The starting design is an antibody Fv modelled against a DUF2922 domain-containing protein from Acidaminococcus.

Target sequence: MYNKNHNLDIMFKDGYKNSRTVRIPCPKETLTAEAVTAAAQEIINLGTLLTDKNYPLVSMTSAKVKLVTDILDK

Starting design: VH: EVQLVQSGAEVKKPGESLKISCKGSGYGFSFYYIGWVRQMPGKGLEWMGVIFPLNSSTRYSPSFQGQVTISADKSISTAYLQWSSLKASDTAMYYCARTLYFRYGGRYNYLMDVWGKGTTVTVSS VL: QSVLTQPPSASGTPGQRVTISCSGSSSNIGSRFVYWYQQLPGTAPKLFIYRDRPADSGVPDRFSGSKSGTSASLAISGLRSEDEADYYCAATDSSSNSLVFGTGTKVTVL

Co-folded model of the target and the binder:
Amino acid sequence: MYNKNHNLDIMFKDGYKNSRTVRIPCPKETLTAEAVTAAAQEIINLGTLLTDKNYPLVSMTSAKVKLVTDILDK
Amino acid sequence: EVQLVQSGAEVKKPGESLKISCKGSGYGFSFYYIGWVRQMPGKGLEWMGVIFPLNSSTRYSPSFQGQVTISADKSISTAYLQWSSLKASDTAMYYCARTLYFRYGGRYNYLMDVWGKGTTVTVSS
Amino acid sequence: QSVLTQPPSASGTPGQRVTISCSGSSSNIGSRFVYWYQQLPGTAPKLFIYRDRPADSGVPDRFSGSKSGTSASLAISGLRSEDEADYYCAATDSSSNSLVFGTGTKVTVL
Repeated sequence: MYNKNHNLDIMFKDGYKNSRTVRIPCPKETLTAEAVTAAAQEIINLGTLLTDKNYPLVSMTSAKVKLVTDILDK
Repeated sequence: EVQLVQSGAEVKKPGESLKISCKGSGYGFSFYYIGWVRQMPGKGLEWMGVIFPLNSSTRYSPSFQGQVTISADKSISTAYLQWSSLKASDTAMYYCARTLYFRYGGRYNYLMDVWGKGTTVTVSS
Repeated sequence: QSVLTQPPSASGTPGQRVTISCSGSSSNIGSRFVYWYQQLPGTAPKLFIYRDRPADSGVPDRFSGSKSGTSASLAISGLRSEDEADYYCAATDSSSNSLVFGTGTKVTVL
């Protein structure tokens, strides 16, 4: 069961292999590789997100659901 | 890492059919275009077309439209290039390449970033 | 279909700078990114240059690219014997909605 502590991290590359990760909180449990790929391609095709080197994204290299827990939390 | 493995050399006679293959590994095969490039003996590179394996959407160069068939089977991470009736002029090296498709400034671009080693096709009587 | 025009050959001695031109049109080089591929004898092409410099760390930084208007150029500084190969420019062409390659340049190291 995914909740607010889970994030979908989609890692992108530009043409010089620099990375940009887009984090999406609270991902749906019904995510498929096809749906994530379609969303990633839409992000690439918008052309508004750049790497920190200011180059356009050209590919998605991974998509991972991560649980983030504050170790100081009860 | 990312690899494209192409089928072995082919020696054929005019009029025969042929289907050569390109198998991808080390990445999400279905989610990237595969492009095909012809190189006739002693000549340059000619872009033939691309396929998106997830939905089998294809695009051909005007020079190759109707001359070859590009297809894919995503369940085995393989793209294909096929002739129904070979001609002697089809004698060439054929490369597949992973092709990135992206947009910048309202304009899209193709980028062939990883290439197979090629398949030699010889068509002679 | 459009093709990008390159000189058929270029040569230099070790340590020299060699440049290769690539001439296109407003539908390709003038509006799209330019790529350069190296093809060593008997091998597949390899992406060397994305836009103005190496596409990955495996390509020497002595290779660089540039473009102005509808023309592009590849420069090889500090020419070495392993640079002897065929070089192709490439760009997307909007009029045919396809990738187009240059005619190719054979670089010879003297």

Residues are numbered sequentially along each chain, not by an antibody scheme. VH reaches the target's helical residues, from Glu34 to Asn45, and the stretch from Pro56 to Met60. VL meets the target loops carrying Gly15, Tyr16, Tyr55 and Pro56. All structures and binding effects here are computed, and would need experiments to confirm them. Each step is compared with the parent sequence, the best design up to that point.

## Step 1: VL D52V

VL Asp52, in CDR-L2, hydrogen-bonds to target Tyr16. With D52V, the Fv is predicted to bind much like the parent sequence, which is retained. Valine bonds to Tyr16 through its backbone, and VH Tyr104 gains contact with target Leu50. The carboxylate therefore seems dispensable.

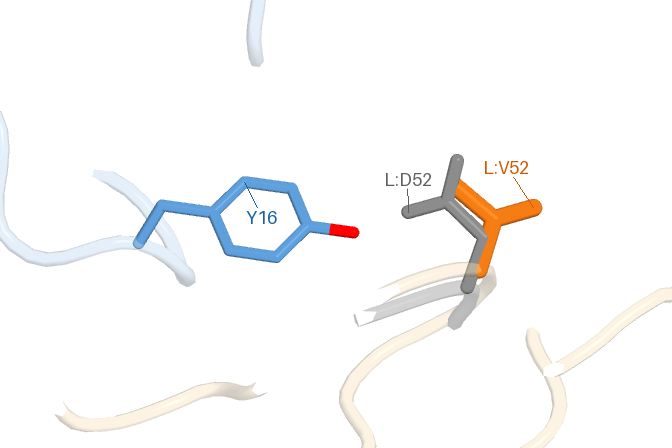
VL D52V beside target Tyr16, with the old side chain in gray, the new one in orange and target residues in blue. In every panel, a dashed line is a polar contact in that particular model; a bond that most other predictions lack is treated as absent in the text.

## Step 2: VL D52P

D52P replaces the same partner of target Tyr16 with proline. Prediction places it below the parent sequence, and it is dropped. No reliable pose emerges, but proline lacks an amide hydrogen and restricts the backbone, so it may disturb a loop geometry that aspartate and valine both allow.

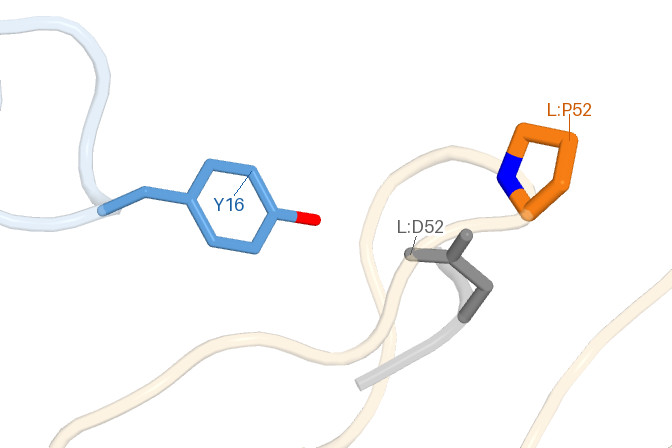
VL D52P with target Tyr16.

## Step 3: VL Y50K

VL Tyr50, a framework residue, lies against target Gly15 and Tyr16, and its backbone hydrogen-bonds to the latter. Engineered into the parent sequence, Y50K loosens predicted binding and is set aside. The complex cannot be modelled with confidence. A flexible, charged lysine is plausibly a poor substitute for a flat ring resting on this loop.

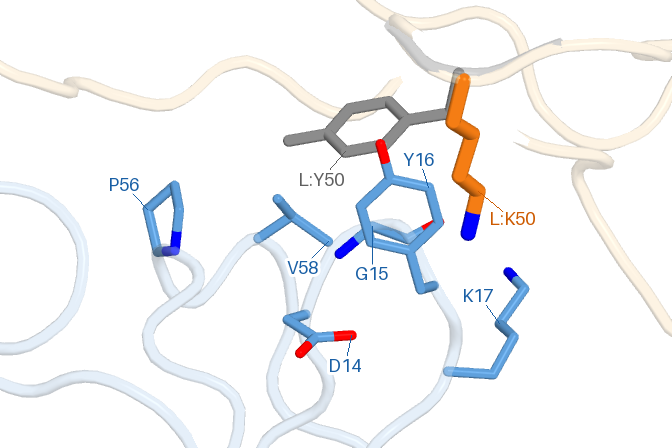
VL Y50K, overlaid on the parent's pose, with target Asp14 to Lys17, Pro56 and Val58.

## Step 4: VH R103T

VH Arg103, in CDR-H3, touches target Asn45 and hydrogen-bonds to its backbone. The R103T variant is expected to bind about as well as the parent sequence and is not adopted. Threonine makes both interactions, although VH Leu54 loses contact with target Glu34. A small hydrogen-bond donor apparently serves as well as a long, charged one.

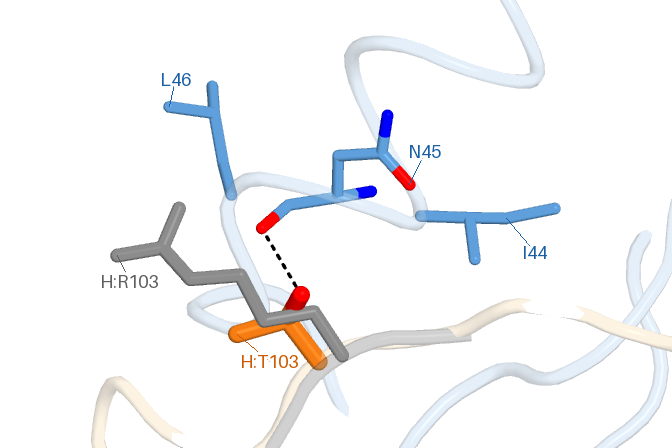
VH R103T with target Ile44, Asn45 and Leu46.

## Step 5: VL Y50T

Y50T puts threonine in place of the VL ring that covers target Gly15 and Tyr16. Its computed binding falls below that of the parent sequence, so tyrosine stays. The pose is again uncertain. Since a neutral replacement also does worse, loss of the ring is a likelier common cause than charge.

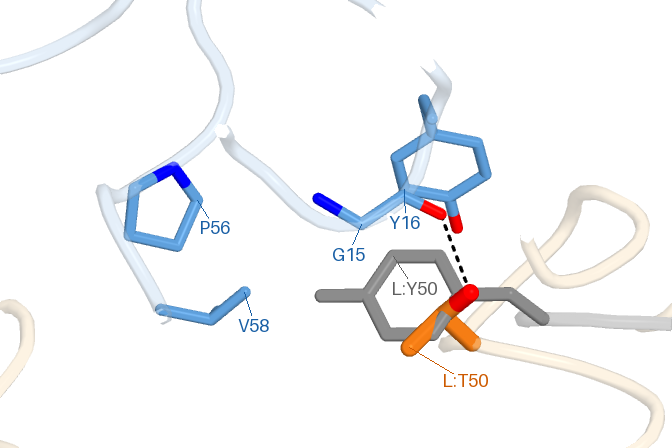
VL Y50T with target Gly15, Tyr16, Pro56 and Val58.

## Step 6: VH Y104E

VH Tyr104, in CDR-H3, rests on target Pro56. Introducing Y104E preserves predicted binding, and the parent sequence stands. Glutamate still reaches Pro56, while VL Phe33 no longer does. Its methylene groups may supply enough packing to make a ring unnecessary.

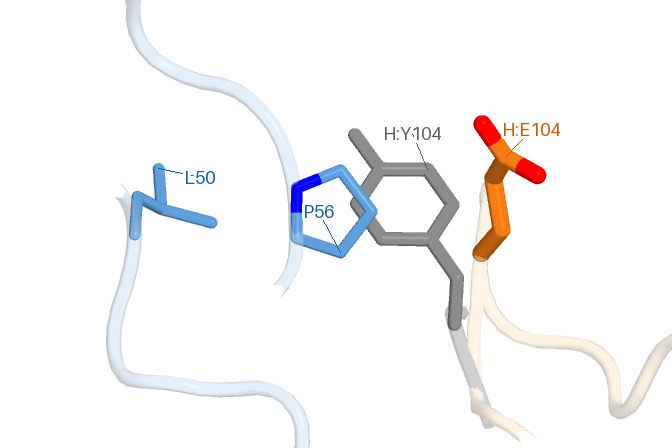
VH Y104E with target Leu50 and Pro56.

## Step 7: VH F31M

VH Phe31, in CDR-H1, sits against target Ala33, Glu34 and Thr37. With F31M, the Fv is predicted to bind more tightly, and the change is carried forward. Methionine keeps Thr37 and trades the other two for target Met60. Packing is lost between VH Leu100 and target Ser59, and between VL Arg53 and target Tyr55. A flexible hydrophobic chain may fit between helix and strand better than a rigid ring.

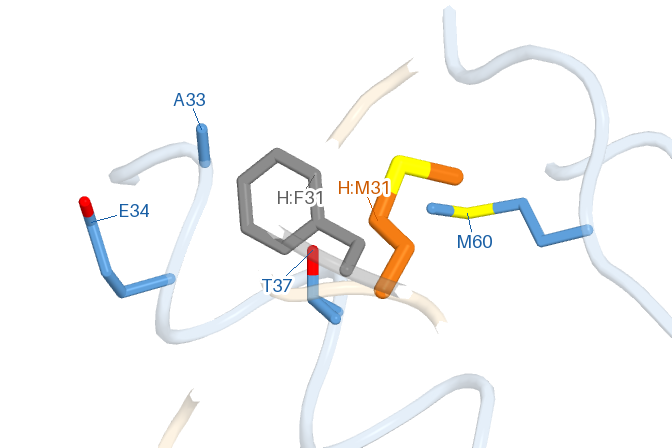
VH F31M with target Ala33, Glu34, Thr37 and Met60.

## Step 8: VL A55S

VL Ala55, in CDR-L2, only grazes target Gly15, Tyr16 and Lys17. Modelling places A55S above the parent sequence, and it is kept. Serine hydrogen-bonds to the Gly15 backbone and settles against Tyr16, though a contact between VL Arg51 and target Tyr55 disappears. The hydroxyl probably helps by engaging the loop's backbone while adding little bulk.

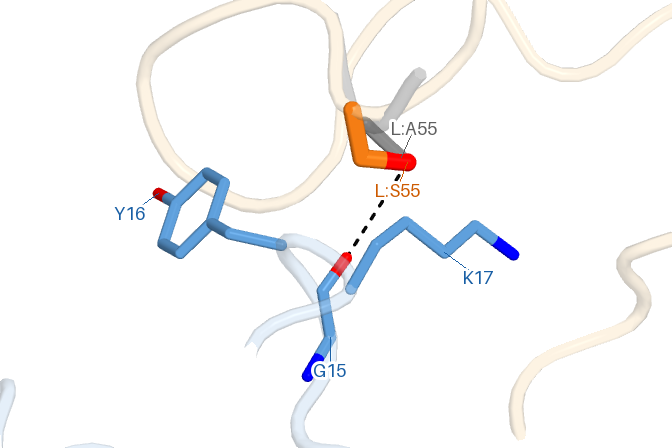
VL A55S with target Gly15, Tyr16 and Lys17.

## Step 9: VH Y104F

VH Tyr104 now touches target Leu50 as well as Pro56. Removing its hydroxyl through Y104F leaves computed binding about the same, so tyrosine remains. Phenylalanine holds both contacts. VL Arg51 regains target Tyr55, while VH Arg103 and Tyr108 lose target Gly47 and Asn45, respectively. Together with the glutamate result, this suggests a tolerant position.

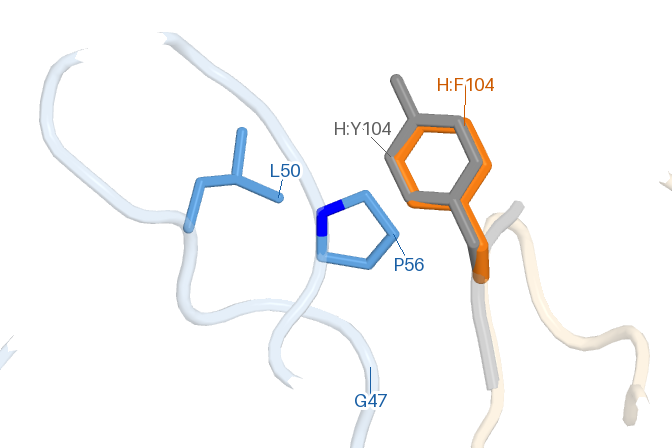
VH Y104F with target Gly47, Leu50 and Pro56.

## Step 10: VH L54N

VH Leu54, in CDR-H2, leans on the target helix at Glu34, Thr37 and Ala38. The L54N variant is expected to bind more tightly and becomes the parent sequence. Asparagine still touches Glu34 and Thr37 and adds a hydrogen bond to the Glu34 backbone. VH Phe52 gains contact with target Thr37 as VH Met31 loses it. An amide of roughly leucine's size likely suits this polar stretch because it can both pack and bond.

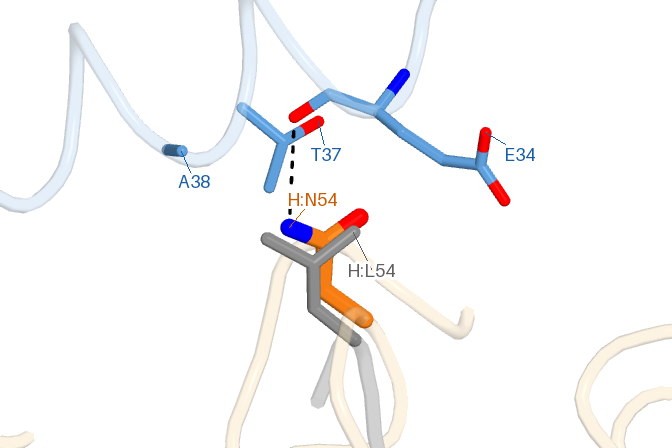
VH L54N with target Glu34, Thr37 and Ala38.

## Step 11: VL S55W

VL Ser55 lies against target Tyr16. Prediction puts S55W far below the parent sequence, and serine is retained. Tryptophan touches Gly15 instead, and VH Met31, Phe52 and Arg103 lose contact with target Thr61, Gln41 and Gly47, respectively. Losses on the other chain suggest that the bulky indole shifts the whole Fv.

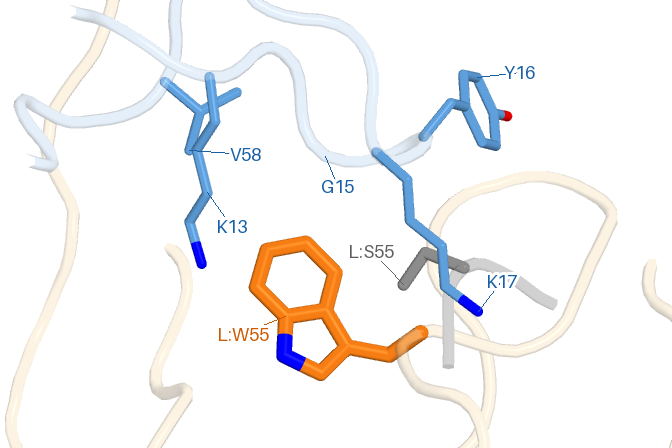
VL S55W with target Lys13, Gly15, Tyr16, Lys17 and Val58.

## Step 12: VH F102L

VH Phe102, in CDR-H3, presses against target Val58. Built into the parent sequence, F102L greatly weakens predicted binding and is rejected. There is no dependable pose to show why. Leucine is also hydrophobic, so the ring's reach or flat shape may be what matters.

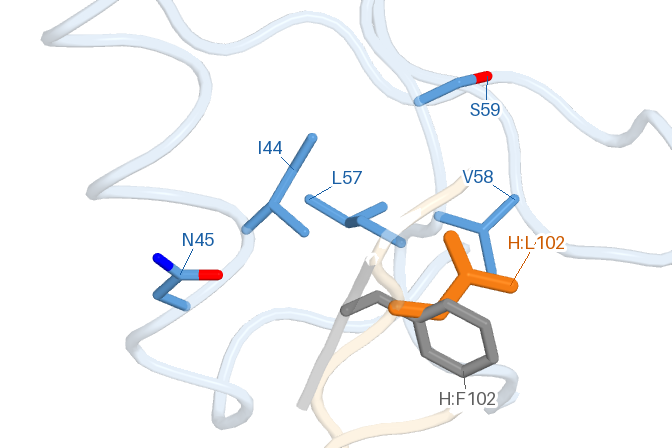
VH F102L, overlaid on the parent's pose, with target Ile44, Asn45, Leu57, Val58 and Ser59.

## Step 13: VH Y32N

VH Tyr32, in CDR-H1, contacts target Ser59 and hydrogen-bonds to the backbone of target Met60. With Y32N, the Fv is modelled as binding more tightly, and the change is adopted. Asparagine merely brushes Ser59. VH Phe102 gains target Pro56, and VH Arg98 comes near target Lys13, a like charge. These contacts do not readily explain the gain, though a smaller residue may let CDR-H3 seat differently.

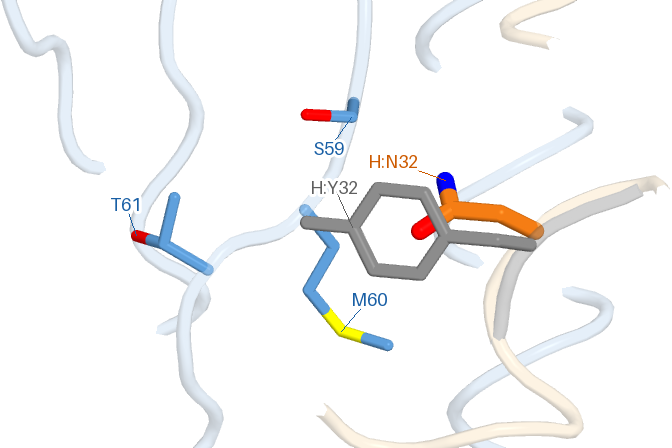
VH Y32N with target Ser59, Met60 and Thr61.

## Step 14: VL Y50L

VL Tyr50 still covers target Gly15 and Tyr16 and bonds to Tyr16 through its backbone. The computed ranking places Y50L far below the parent sequence, and it is discarded. Leucine keeps these interactions, but VL Asp52 loses its hydrogen bond to target Tyr16. VL Arg53 regains packing with target Tyr55, and VH Arg98 moves away from target Lys13. With lysine, threonine and leucine all worse, the broad aromatic side chain itself appears important.

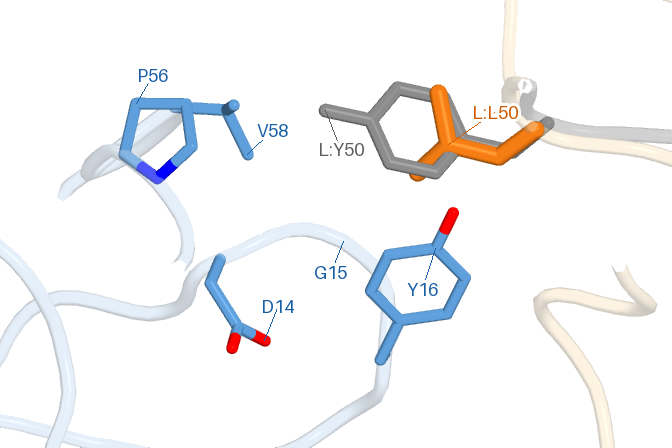
VL Y50L with target Asp14, Gly15, Tyr16, Pro56 and Val58.

## Step 15: VL R53L

VL Arg53, in CDR-L2, lies against target Tyr16 and hydrogen-bonds to target Tyr55. Introducing R53L sharply loosens predicted binding, so arginine stays. Leucine keeps the Tyr16 contact but not the bond. VH Met31 regains target Thr37, VH Phe52 loses target Gln41, and VH Arg98 leaves target Lys13. Arginine probably matters because its long stem and polar tip can link both target tyrosines.

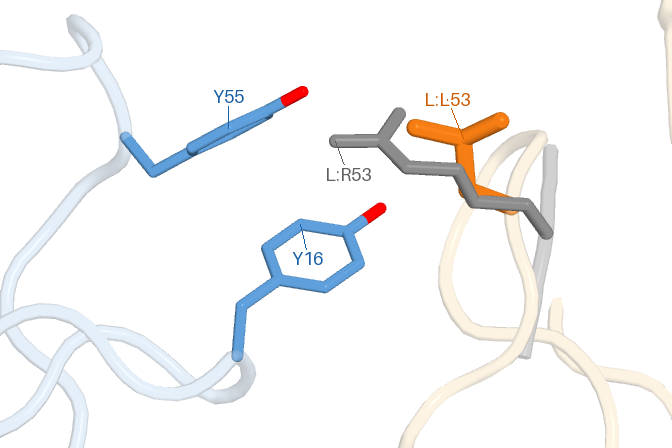
VL R53L with target Tyr16 and Tyr55.

## The resulting design and what the target favors

The best design carries VH F31M + Y32N + L54N and VL A55S. It is predicted to bind far better than the starting design, and its interface is modelled with confidence.

Final design: VH: EVQLVQSGAEVKKPGESLKISCKGSGYGFSMNYIGWVRQMPGKGLEWMGVIFPNNSSTRYSPSFQGQVTISADKSISTAYLQWSSLKASDTAMYYCARTLYFRYGGRYNYLMDVWGKGTTVTVSS VL: QSVLTQPPSASGTPGQRVTISCSGSSSNIGSRFVYWYQQLPGTAPKLFIYRDRPSDSGVPDRFSGSKSGTSASLAISGLRSEDEADYYCAATDSSSNSLVFGTGTKVTVL

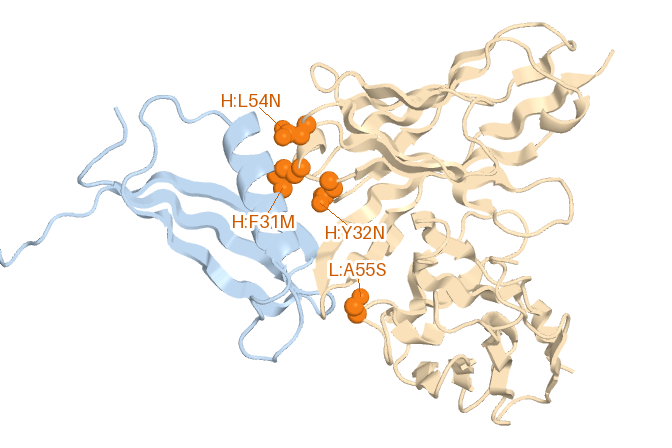
The final complex, with the target in pale blue, the Fv in pale orange and side chains that differ from the start as orange spheres.

The predictions favor a binder that grips the target's Gly15–Tyr16 loop with tyrosine at VL 50, a long hydrogen-bond donor such as arginine at VL 53, and a small polar serine at VL 55. In VH they favor phenylalanine at 102 against target Pro56 and Val58, flexible methionine at 31 toward target Met60, and asparagine at 54 on the target helix. Asparagine is also preferred to tyrosine at VH 32, for unclear reasons. The final model includes a salt bridge from VH Lys74 to target Glu34, whose contribution is untested.

VH 103 and 104 tolerate the replacements tried, and VL 52 accepts valine, all without predicted gain. The predictions argue against proline at VL 52, great bulk at VL 55, and giving up the rings at VL 50 and VH 102 or the polar tip at VL 53, even for a hydrophobic residue such as leucine.